Interviewer: The surface this nanobody covers is a patch of strands and a connecting loop on a DUF3127 domain-containing protein from the Bacteroidota/Chlorobiota group.

The target is: MAYELQGRLFEIFDTQQITDTFKKREFVVETTSGMYNEYIKMQAVQDKCDLLDSMNKGDQVKVSFDLRGKLVNTKDGRQVYITNINAWRIDRQAGGSSAPQQPNYGQEPPAAGGDYEDVPF

The starting binder is: EVQLVESGGGLVQPGGSLRLSCAASGYTYLIGNMGWYRQAPGKGREFVAAIFTDGSTNYADSVKGRFTISRDNSKNTVYLQMNSLRAEDTAVYYCAATHKYIYGLQYWGQGTQVTVSS

Computed backbone of the complex, before any changes:
Amino acid sequence: MAYELQGRLFEIFDTQQITDTFKKREFVVETTSGMYNEYIKMQAVQDKCDLLDSMNKGDQVKVSFDLRGKLVNTKDGRQVYITNINAWRIDRQAGGSSAPQQPNYGQEPPAAGGDYEDVPF
Amino acid sequence: EVQLVESGGGLVQPGGSLRLSCAASGYTYLIGNMGWYRQAPGKGREFVAAIFTDGSTNYADSVKGRFTISRDNSKNTVYLQMNSLRAEDTAVYYCAATHKYIYGLQYWGQGTQVTVSS
Repeated sequence: MAYELQGRLFEIFDTQQITDTFKKREFVVETTSGMYNEYIKMQAVQDKCDLLDSMNKGDQVKVSFDLRGKLVNTKDGRQVYITNINAWRIDRQAGGSSAPQQPNYGQEPPAAGGDYEDVPF
Repeated sequence: EVQLVESGGGLVQPGGSLRLSCAASGYTYLIGNMGWYRQAPGKGREFVAAIFTDGSTNYADSVKGRFTISRDNSKNTVYLQMNSLRAEDTAVYYCAATHKYIYGLQYWGQGTQVTVSS
């Protein structure tokens, strides 16, 4: 089942070259659900980084994505669960319905400063 | 430490109007967004309208075009102007506010009754 999020492109970050063969690009989609504004950080990896090349801050978009979860053991012996929201398609919207349906509310992120590398998959 | 008090409910004929007010008191600097929910007898509480700290708004589809939310930040008060009222708008209306810093924490008023009847 494909997941979709509709919202406004709030931030588009520069592509990061993580290794010689792996790159990613983060971006933020703003959406509204009831009394909350949500700022959902998503990422595109490898050739999908190019999806953002034609996009601008403020664009209304529909993002198709996968949820990717990783279990990492830190070097101090802790287990950390990492969830990535990996975009594989971004469509610019001309106009849409009201609040988009969010597929899942995120869990609390891991504590900052762990020895975790931010890698996809 | 944050209190929300609704007013302005009452009995109105179909097609009529009412204006609800919700005054916040206490540690009002902790309040982020404000809005309204309603609960009809035997039904769950449903979202009606919200106004965000940046002034933007969100409405349930069932009330768009008929209800208008507004906010006076100097008075920590939110208003709901309800026009073209229908029988299905009959409910207890609750004022709600989000906590500025703690996601998911909400403040609630005691509610005010709105009855739309001939």

Designer: Every structure and outcome here is a computed prediction, untested by experiment. Numbering runs sequentially along each chain, and each trial is compared with the parent, the best design so far.

Interviewer: We begin with A97L, Y103F and G104A in CDR3. Binder Tyr103 lies against target Tyr36 and Glu38, hydrogen-bonding to the latter, while Ala97 and Gly104 graze target Met35 and Tyr36 respectively. Is predicted binding lower or higher?

Designer: Lower, with no reliable pose, so the parent stays. Phenylalanine lacks tyrosine's hydrogen-bonding hydroxyl, but the added bulk elsewhere could also be responsible.

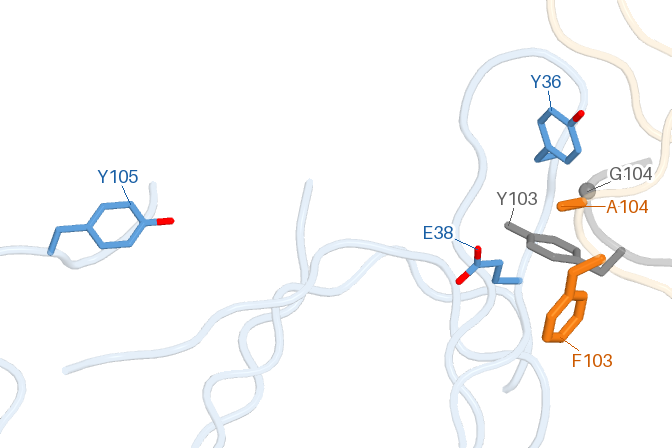
Y103F and G104A near target Tyr36, Glu38 and Tyr105, with old side chains gray, new ones orange and target residues blue. Throughout, dashed lines are the polar contacts of just the one model drawn; a bond that most other predictions lack is treated as absent in the text.

Interviewer: Next are F52V, T98W and G104F. Binder Phe52 in CDR2 covers target Thr32, Met35, Tyr36 and Asn37. In CDR3, Thr98 meets target Met35 and Tyr36, and Gly104 skims the latter. What is the impact?

Designer: Predicted binding decreases, and the placement is uncertain. Valine may cover too little, or the new rings may crowd the target's loop.

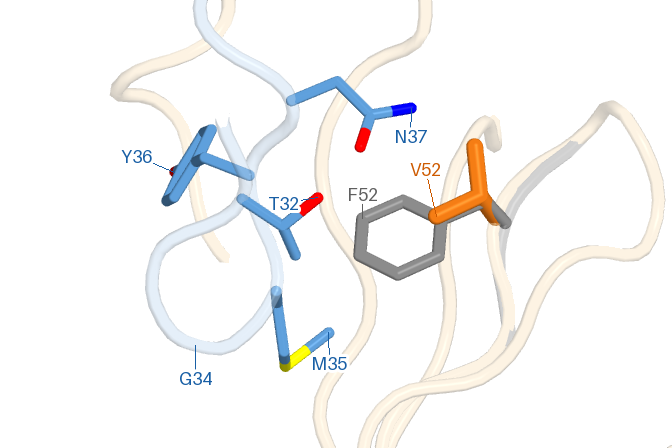
F52V overlaid on the parent's pose, beside target Thr32 and Gly34 through Asn37.

Interviewer: F52L and T98L replace that same phenylalanine and threonine, while S56W replaces a CDR2 serine with no steady contact. Weaker or stronger?

Designer: Stronger in the prediction, making this the parent. Leu52 keeps only target Asn37, Trp56 reaches target Arg8 and Glu30, and Leu98 retains threonine's partners. The binder shifts, losing some packing, but its Asn33 and Asp54 gain hydrogen bonds to target Asn37 and Tyr39. Tryptophan's broad ring may help, though this trial cannot separate the swaps.

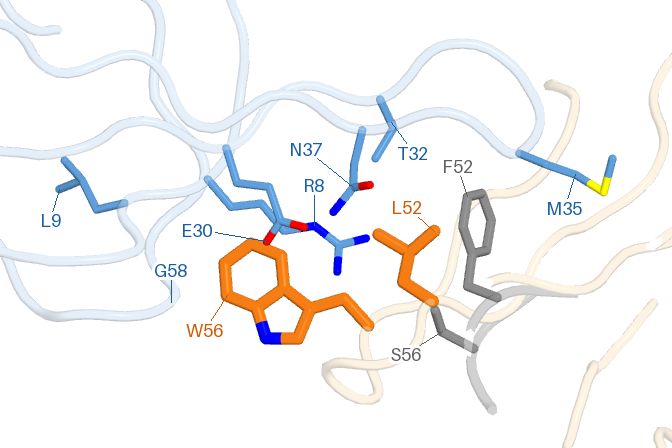
F52L and S56W with target Arg8, Glu30, Thr32, Met35 and Asn37.

Interviewer: Now N33L, M34Y, A97S and G104A. Binder Asn33 in CDR1 hydrogen-bonds to target Asn37 and the Met35 backbone. Binder Met34 and Ala97 brush that methionine, and Gly104 brushes target Tyr36. Is this bad news?

Designer: Yes, predicted binding is far weaker, with no dependable pose. Leucine cannot make asparagine's side-chain hydrogen bonds, which is one plausible cause.

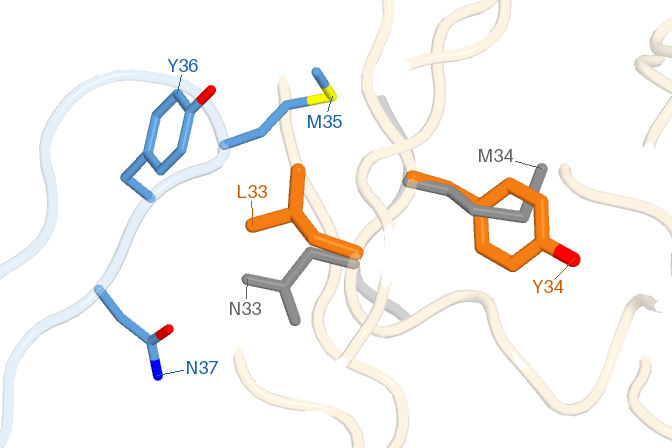
N33L and M34Y on the parent's pose, near target Met35, Tyr36 and Asn37.

Interviewer: N33G, G35N, A97L and L98W change that asparagine, two binder residues grazing target Met35, and the leucine against target Met35 and Tyr36. Does binding go lower or higher?

Designer: Much lower, as modelled, and no pose is convincing. Glycine removes the polar side chain, while the larger residues may take space that the target's methionine needs.

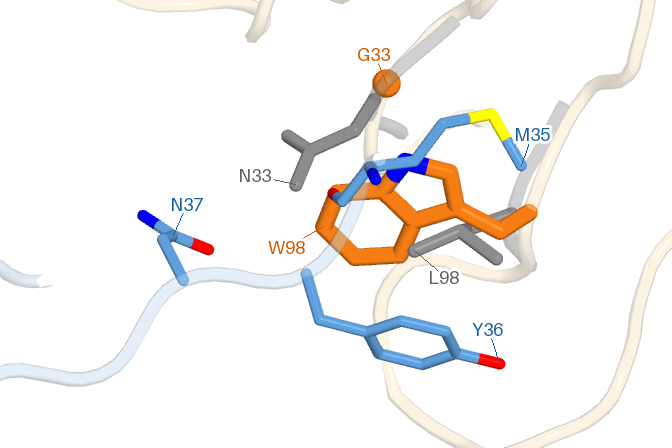
L98W and N33G on the parent's pose, beside target Met35, Tyr36 and Asn37.

Interviewer: What does L98T do alone, where the binder's leucine meets target Met35 and Tyr36?

Designer: Predicted binding is essentially unaffected, so the parent keeps leucine. Threonine touches both residues too, and a shift brings binder Gln106 against them. Leucine's extra hydrophobic surface appears dispensable.

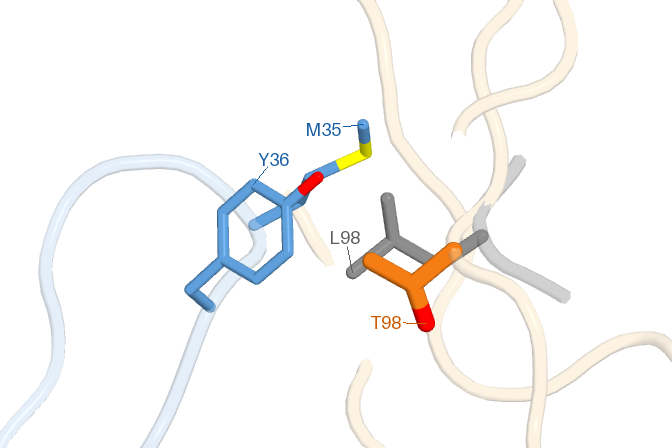
L98T against target Met35 and Tyr36.

Interviewer: Take L98T with N33Y, at the hydrogen-bonding asparagine, and Q106E, at a CDR3 glutamine that hydrogen-bonds to target Tyr36. Weaker or stronger?

Designer: Far weaker by prediction, without a trustworthy pose. L98T alone is neutral, so suspicion falls on the others. Tyrosine may be too large for asparagine's site, but the new charge is not ruled out.

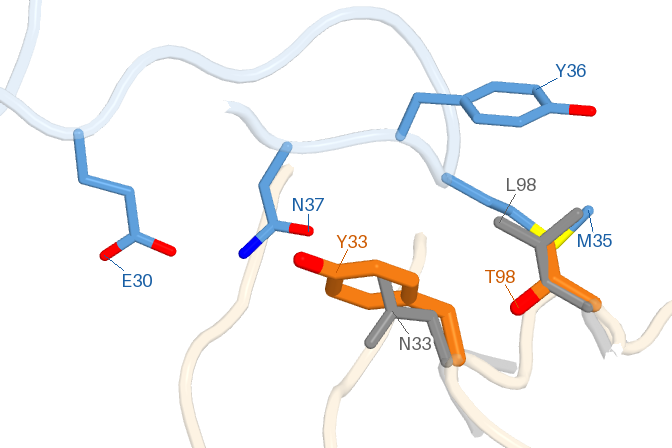
N33Y and L98T on the parent's pose, with target Glu30 and Met35 through Asn37.

Interviewer: T57P changes a CDR2 threonine that has no consistent target contact. Does it hurt?

Designer: Yes, predicted binding falls. Proline finds no steady partner either, and the binder moves, losing the hydrogen bond from its Asp54 to target Tyr39. Proline's rigid backbone may reshape the loop in a way this parent tolerates poorly.

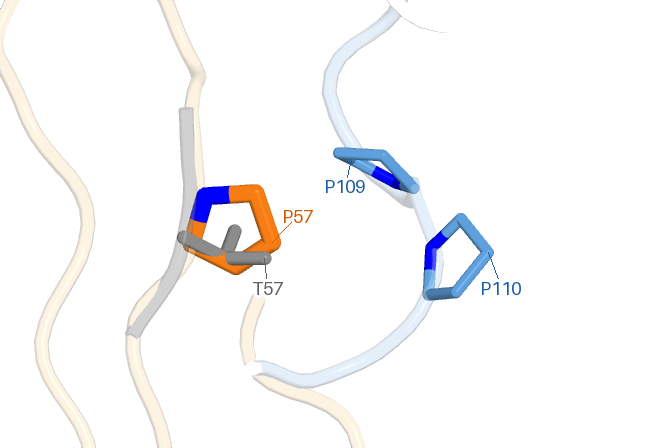
T57P near target Pro109 and Pro110, with the parent overlaid on the new pose.

Interviewer: N33K alone replaces the asparagine bonded to target Asn37 and the Met35 backbone. Is binding lower or higher?

Designer: Far lower in the prediction, with no settled pose. This isolates binder position 33. A short amide can both donate and accept hydrogen bonds, and long, charged lysine probably cannot reproduce that fit.

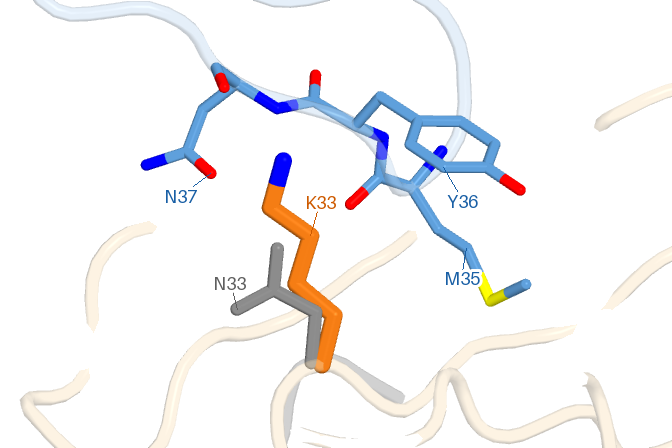
N33K on the parent's pose, facing target Met35, Tyr36 and Asn37.

Interviewer: Consider L52T, L98Y and G104Y. Binder Leu52 touches target Asn37, Leu98 rests on target Met35 and Tyr36, and Gly104 skims that tyrosine. What is the effect?

Designer: Computed binding drops sharply, leaving the pose unresolved. Large rings may again crowd CDR3, although a smaller, polar residue at 52 could also cost packing.

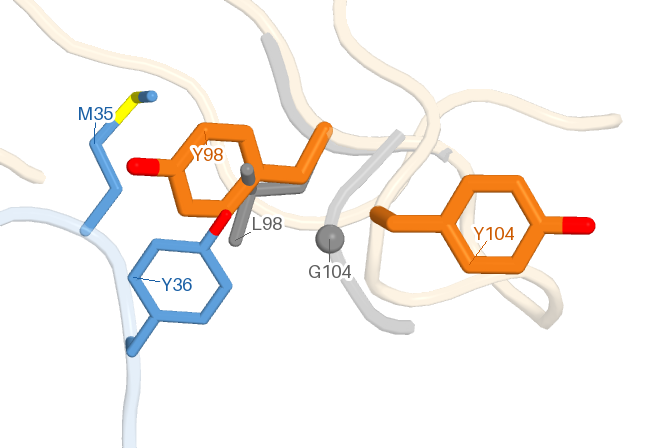
L98Y and G104Y on the parent's pose, beside target Met35 and Tyr36.

Interviewer: Next come G35N, L52I, D54E and Y103F. Binder Gly35 grazes target Met35, and Leu52 meets target Asn37. Asp54 in CDR2 bonds to target Tyr39 near the like-charged Glu30, while Tyr103 contacts target Tyr36 and Glu38. Weaker or stronger?

Designer: Much weaker, as predicted binding goes. With no credible pose, the contacts cannot tell us which swap matters.

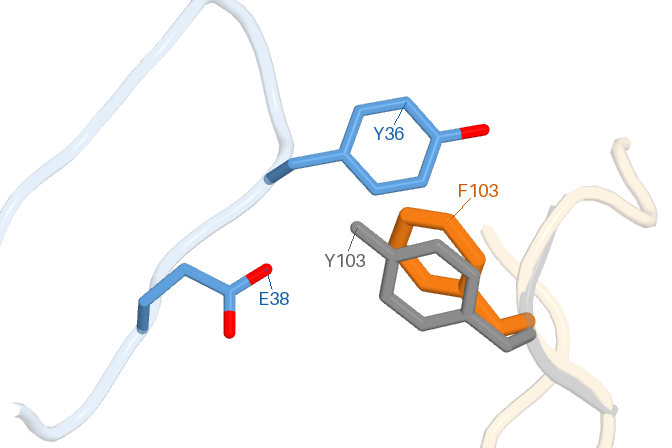
Y103F on the parent's pose, with target Tyr36 and Glu38.

Interviewer: D54T alone removes that aspartate, with its hydrogen bond to target Tyr39 and its charge near target Glu30. Is that bad news?

Designer: Yes, expected binding weakens and the pose becomes uncertain. Any relief of repulsion seems insufficient, perhaps because branched threonine fits poorly here.

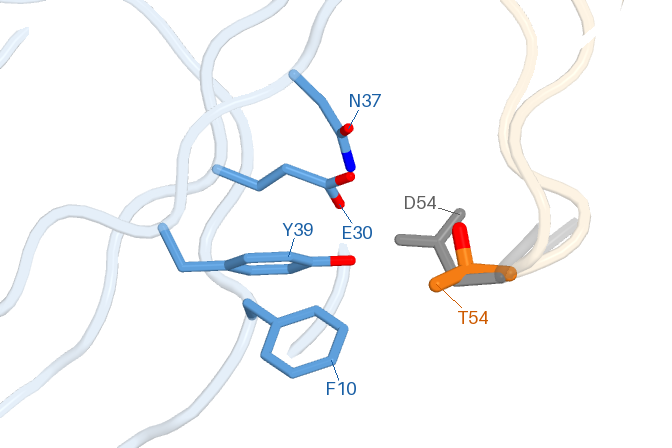
D54T on the parent's pose, among target Phe10, Glu30, Asn37 and Tyr39.

Interviewer: L52F restores phenylalanine where leucine touches only target Asn37. Lower or higher?

Designer: Predicted binding is higher, and this becomes the parent. The ring spans target Thr32, Met35, Tyr36 and Asn37, suggesting that this patch suits a broad, flat side chain. In the shifted pose, binder Phe47 meets target Met35 and Asp54 meets target Phe10, although Tyr103 loses its hydrogen bond to target Glu38.

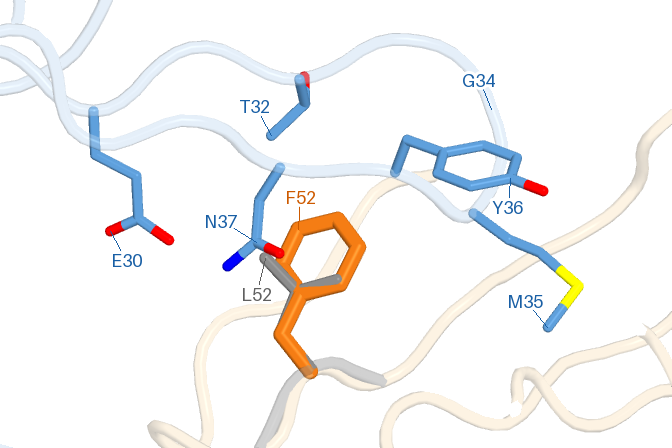
L52F beside target Thr32 and Gly34 through Asn37, with the parent overlaid on the new pose.

Interviewer: Binder Asp54 now has a salt bridge to target Arg8, touches Phe10 and bonds to Tyr39, still near Glu30. What is the impact of D54S?

Designer: Modelled binding is about the same, so the parent stands. Serine keeps only target Phe10. As the pose adjusts, binder Trp56 trades target Glu30 for Phe10, and the backbone of binder Thr57 bonds to target Arg8. Such gains, with less repulsion, may offset the losses.

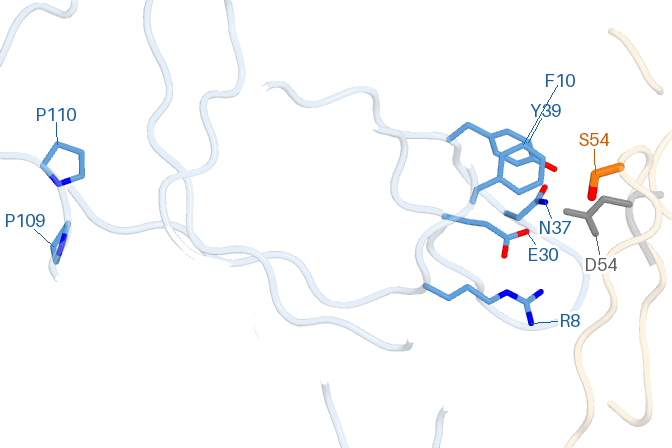
D54S among target Arg8, Phe10, Glu30 and Tyr39.

Interviewer: D54E lengthens that same aspartate while keeping its charge. Weaker or stronger?

Designer: Far weaker in the prediction. Glutamate retains the bond to target Tyr39 but loses the Arg8 salt bridge and the Phe10 contact. Since serine does without that bridge, the likelier problem is length.

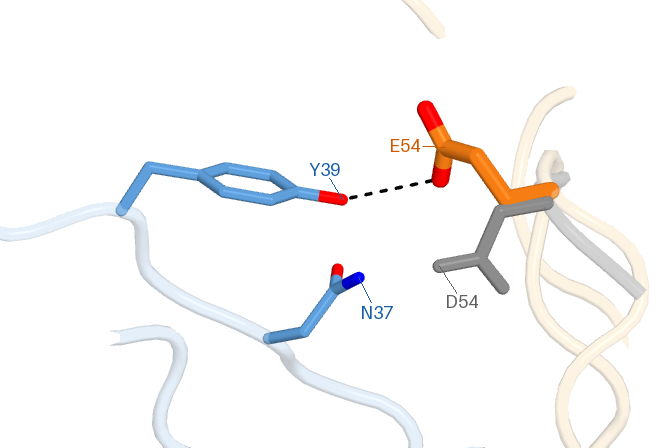
D54E near target Asn37 and Tyr39, with the parent overlaid on the new pose.

Interviewer: Now W56S, L98T and I102R. Binder Trp56 covers target Arg8, Glu30, Thr32 and Ser97, Leu98 meets target Met35 and Tyr36, and Ile102 in CDR3 has no steady partner. Do these hurt?

Designer: Yes, predicted binding falls steeply. Ser56 only grazes target Arg8 and Glu30, and the bond to target Tyr39 disappears. Thr98 keeps leucine's contacts, and Arg102 finds none. Losing the large ring is the likeliest cause, though it is not isolated.

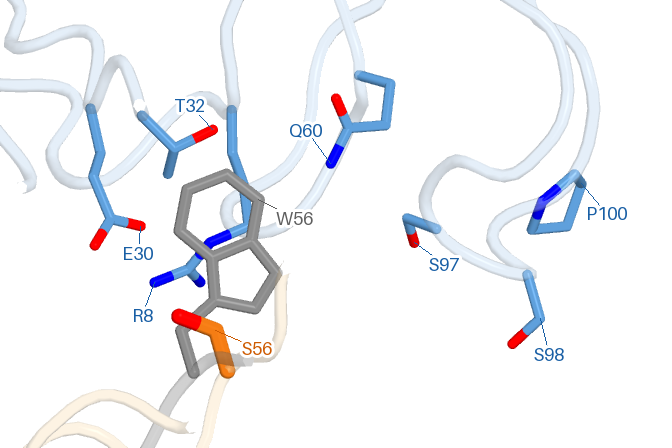
W56S with target Arg8, Glu30, Thr32 and Ser97.

Interviewer: D54S, T57P, L98T and L105R come together. Binder Asp54 and Leu98 have the contacts just described, Thr57 brushes target Ser97, and Leu105 in CDR3 lacks a stable contact. Is binding lower or higher?

Designer: Higher, as computed, and all four enter the parent. Ser54 touches target Phe10, the Pro57 backbone bonds to target Arg8, Thr98 keeps leucine's partners, and Arg105 grazes target Tyr36. Binder Trp56 moves onto target Leu9 and Phe10. Proline hurts alone in an earlier parent, so its effect may depend on its neighbours, but no single swap earns the credit.

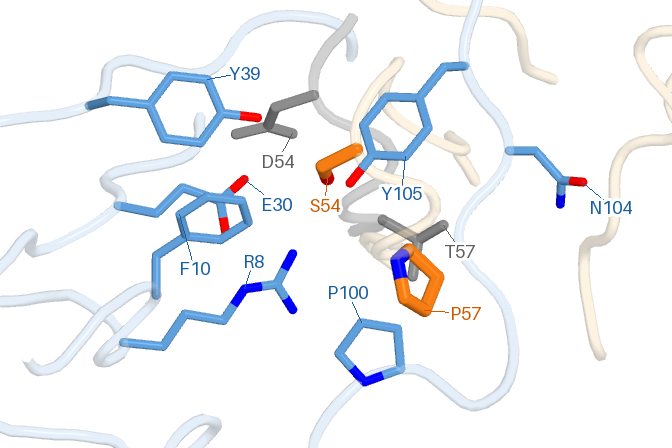
D54S and T57P near target Arg8, Phe10, Glu30 and Tyr39.

Interviewer: Take N33Q, I51N, P57E and K100S. Binder Asn33 bonds to target Met35 and Asn37, and Pro57 to target Arg8. Ile51 in CDR2 and Lys100 in CDR3 have no lasting contacts. What happens to binding?

Designer: It is predicted to decrease greatly. Gln33 holds target Asn37 but loses the Met35 backbone, and binder Phe52 loses target Glu30 and Tyr36. Glu57 keeps proline's backbone bond, while the other two still find no partner. Glutamine's extra length may spoil the geometry, though the other swaps could contribute.

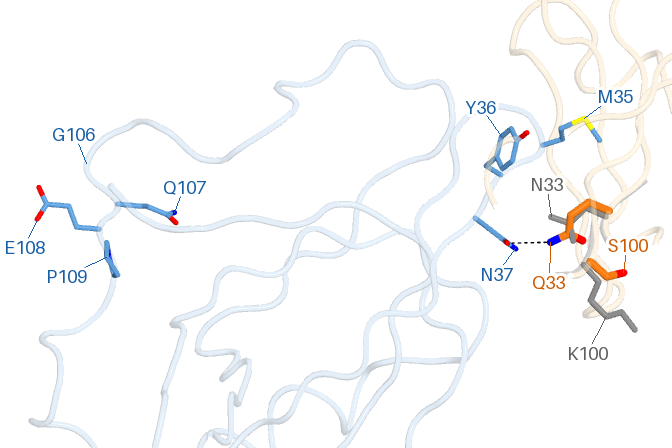
N33Q and K100S with target Met35 through Asn37 and Gly106 through Pro109.

Interviewer: Q106E alone changes the glutamine that leans on and hydrogen-bonds to target Tyr36. Weaker or stronger?

Designer: Stronger by prediction, so it is kept. Glu106 preserves both interactions and also touches target Met35. That methionine gains a backbone hydrogen bond from binder Tyr37 and contact with binder Ala96, while losing binder Phe47. A carboxylate may accept the target tyrosine's hydrogen bond more strongly. This also points to N33Y as the likelier problem in their earlier combination.

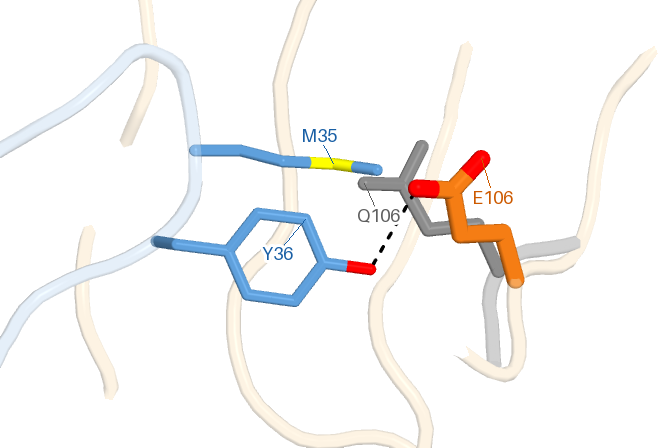
Q106E beside target Met35 and Tyr36, with the parent overlaid on the new pose.

Interviewer: Which design is best overall?

Designer: This one, carrying D54S, S56W, T57P, L105R and Q106E. It is predicted to bind far better than the start, with a confidently modelled interface.

Its sequence is: EVQLVESGGGLVQPGGSLRLSCAASGYTYLIGNMGWYRQAPGKGREFVAAIFTSGWPNYADSVKGRFTISRDNSKNTVYLQMNSLRAEDTAVYYCAATHKYIYGREYWGQGTQVTVSS

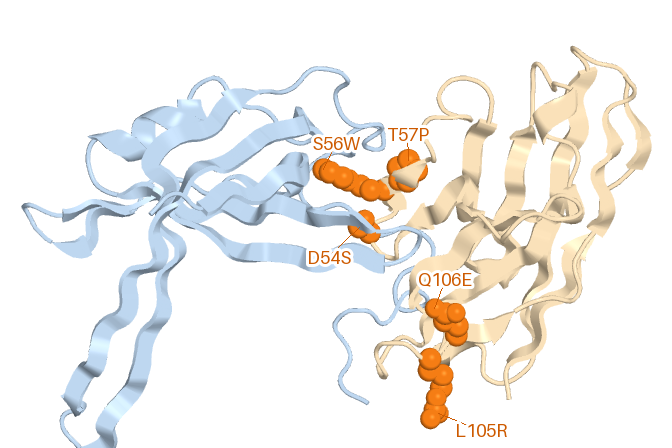
The whole final complex, target pale blue and binder pale orange, with side chains that differ from the start as orange spheres.

Interviewer: What does this target want from a binder?

Designer: The predictions favor a close fit around target Met35, Tyr36 and Asn37. On the binder, that means asparagine's short amide at 33, a flat phenylalanine at 52, glutamate at 106 and a modest threonine or leucine at 98. Binder Tyr37, Ala50, Asn58, Ala96 and Tyr103 line the same region, though none is tested alone.

They also favor a second patch, where binder Trp56 spreads over target Arg8, Leu9, Phe10 and their neighbours. Beside it, serine or aspartate suits binder position 54, while proline at 57 is favored only in combination.

They argue against replacing binder Asn33, shrinking Phe52 or Trp56, and putting glutamate or threonine at 54. Added bulk at binder 35, 97 or 104 and aromatic rings at 98 also look risky, although that evidence, like the evidence for Trp56, comes entirely from combined swaps.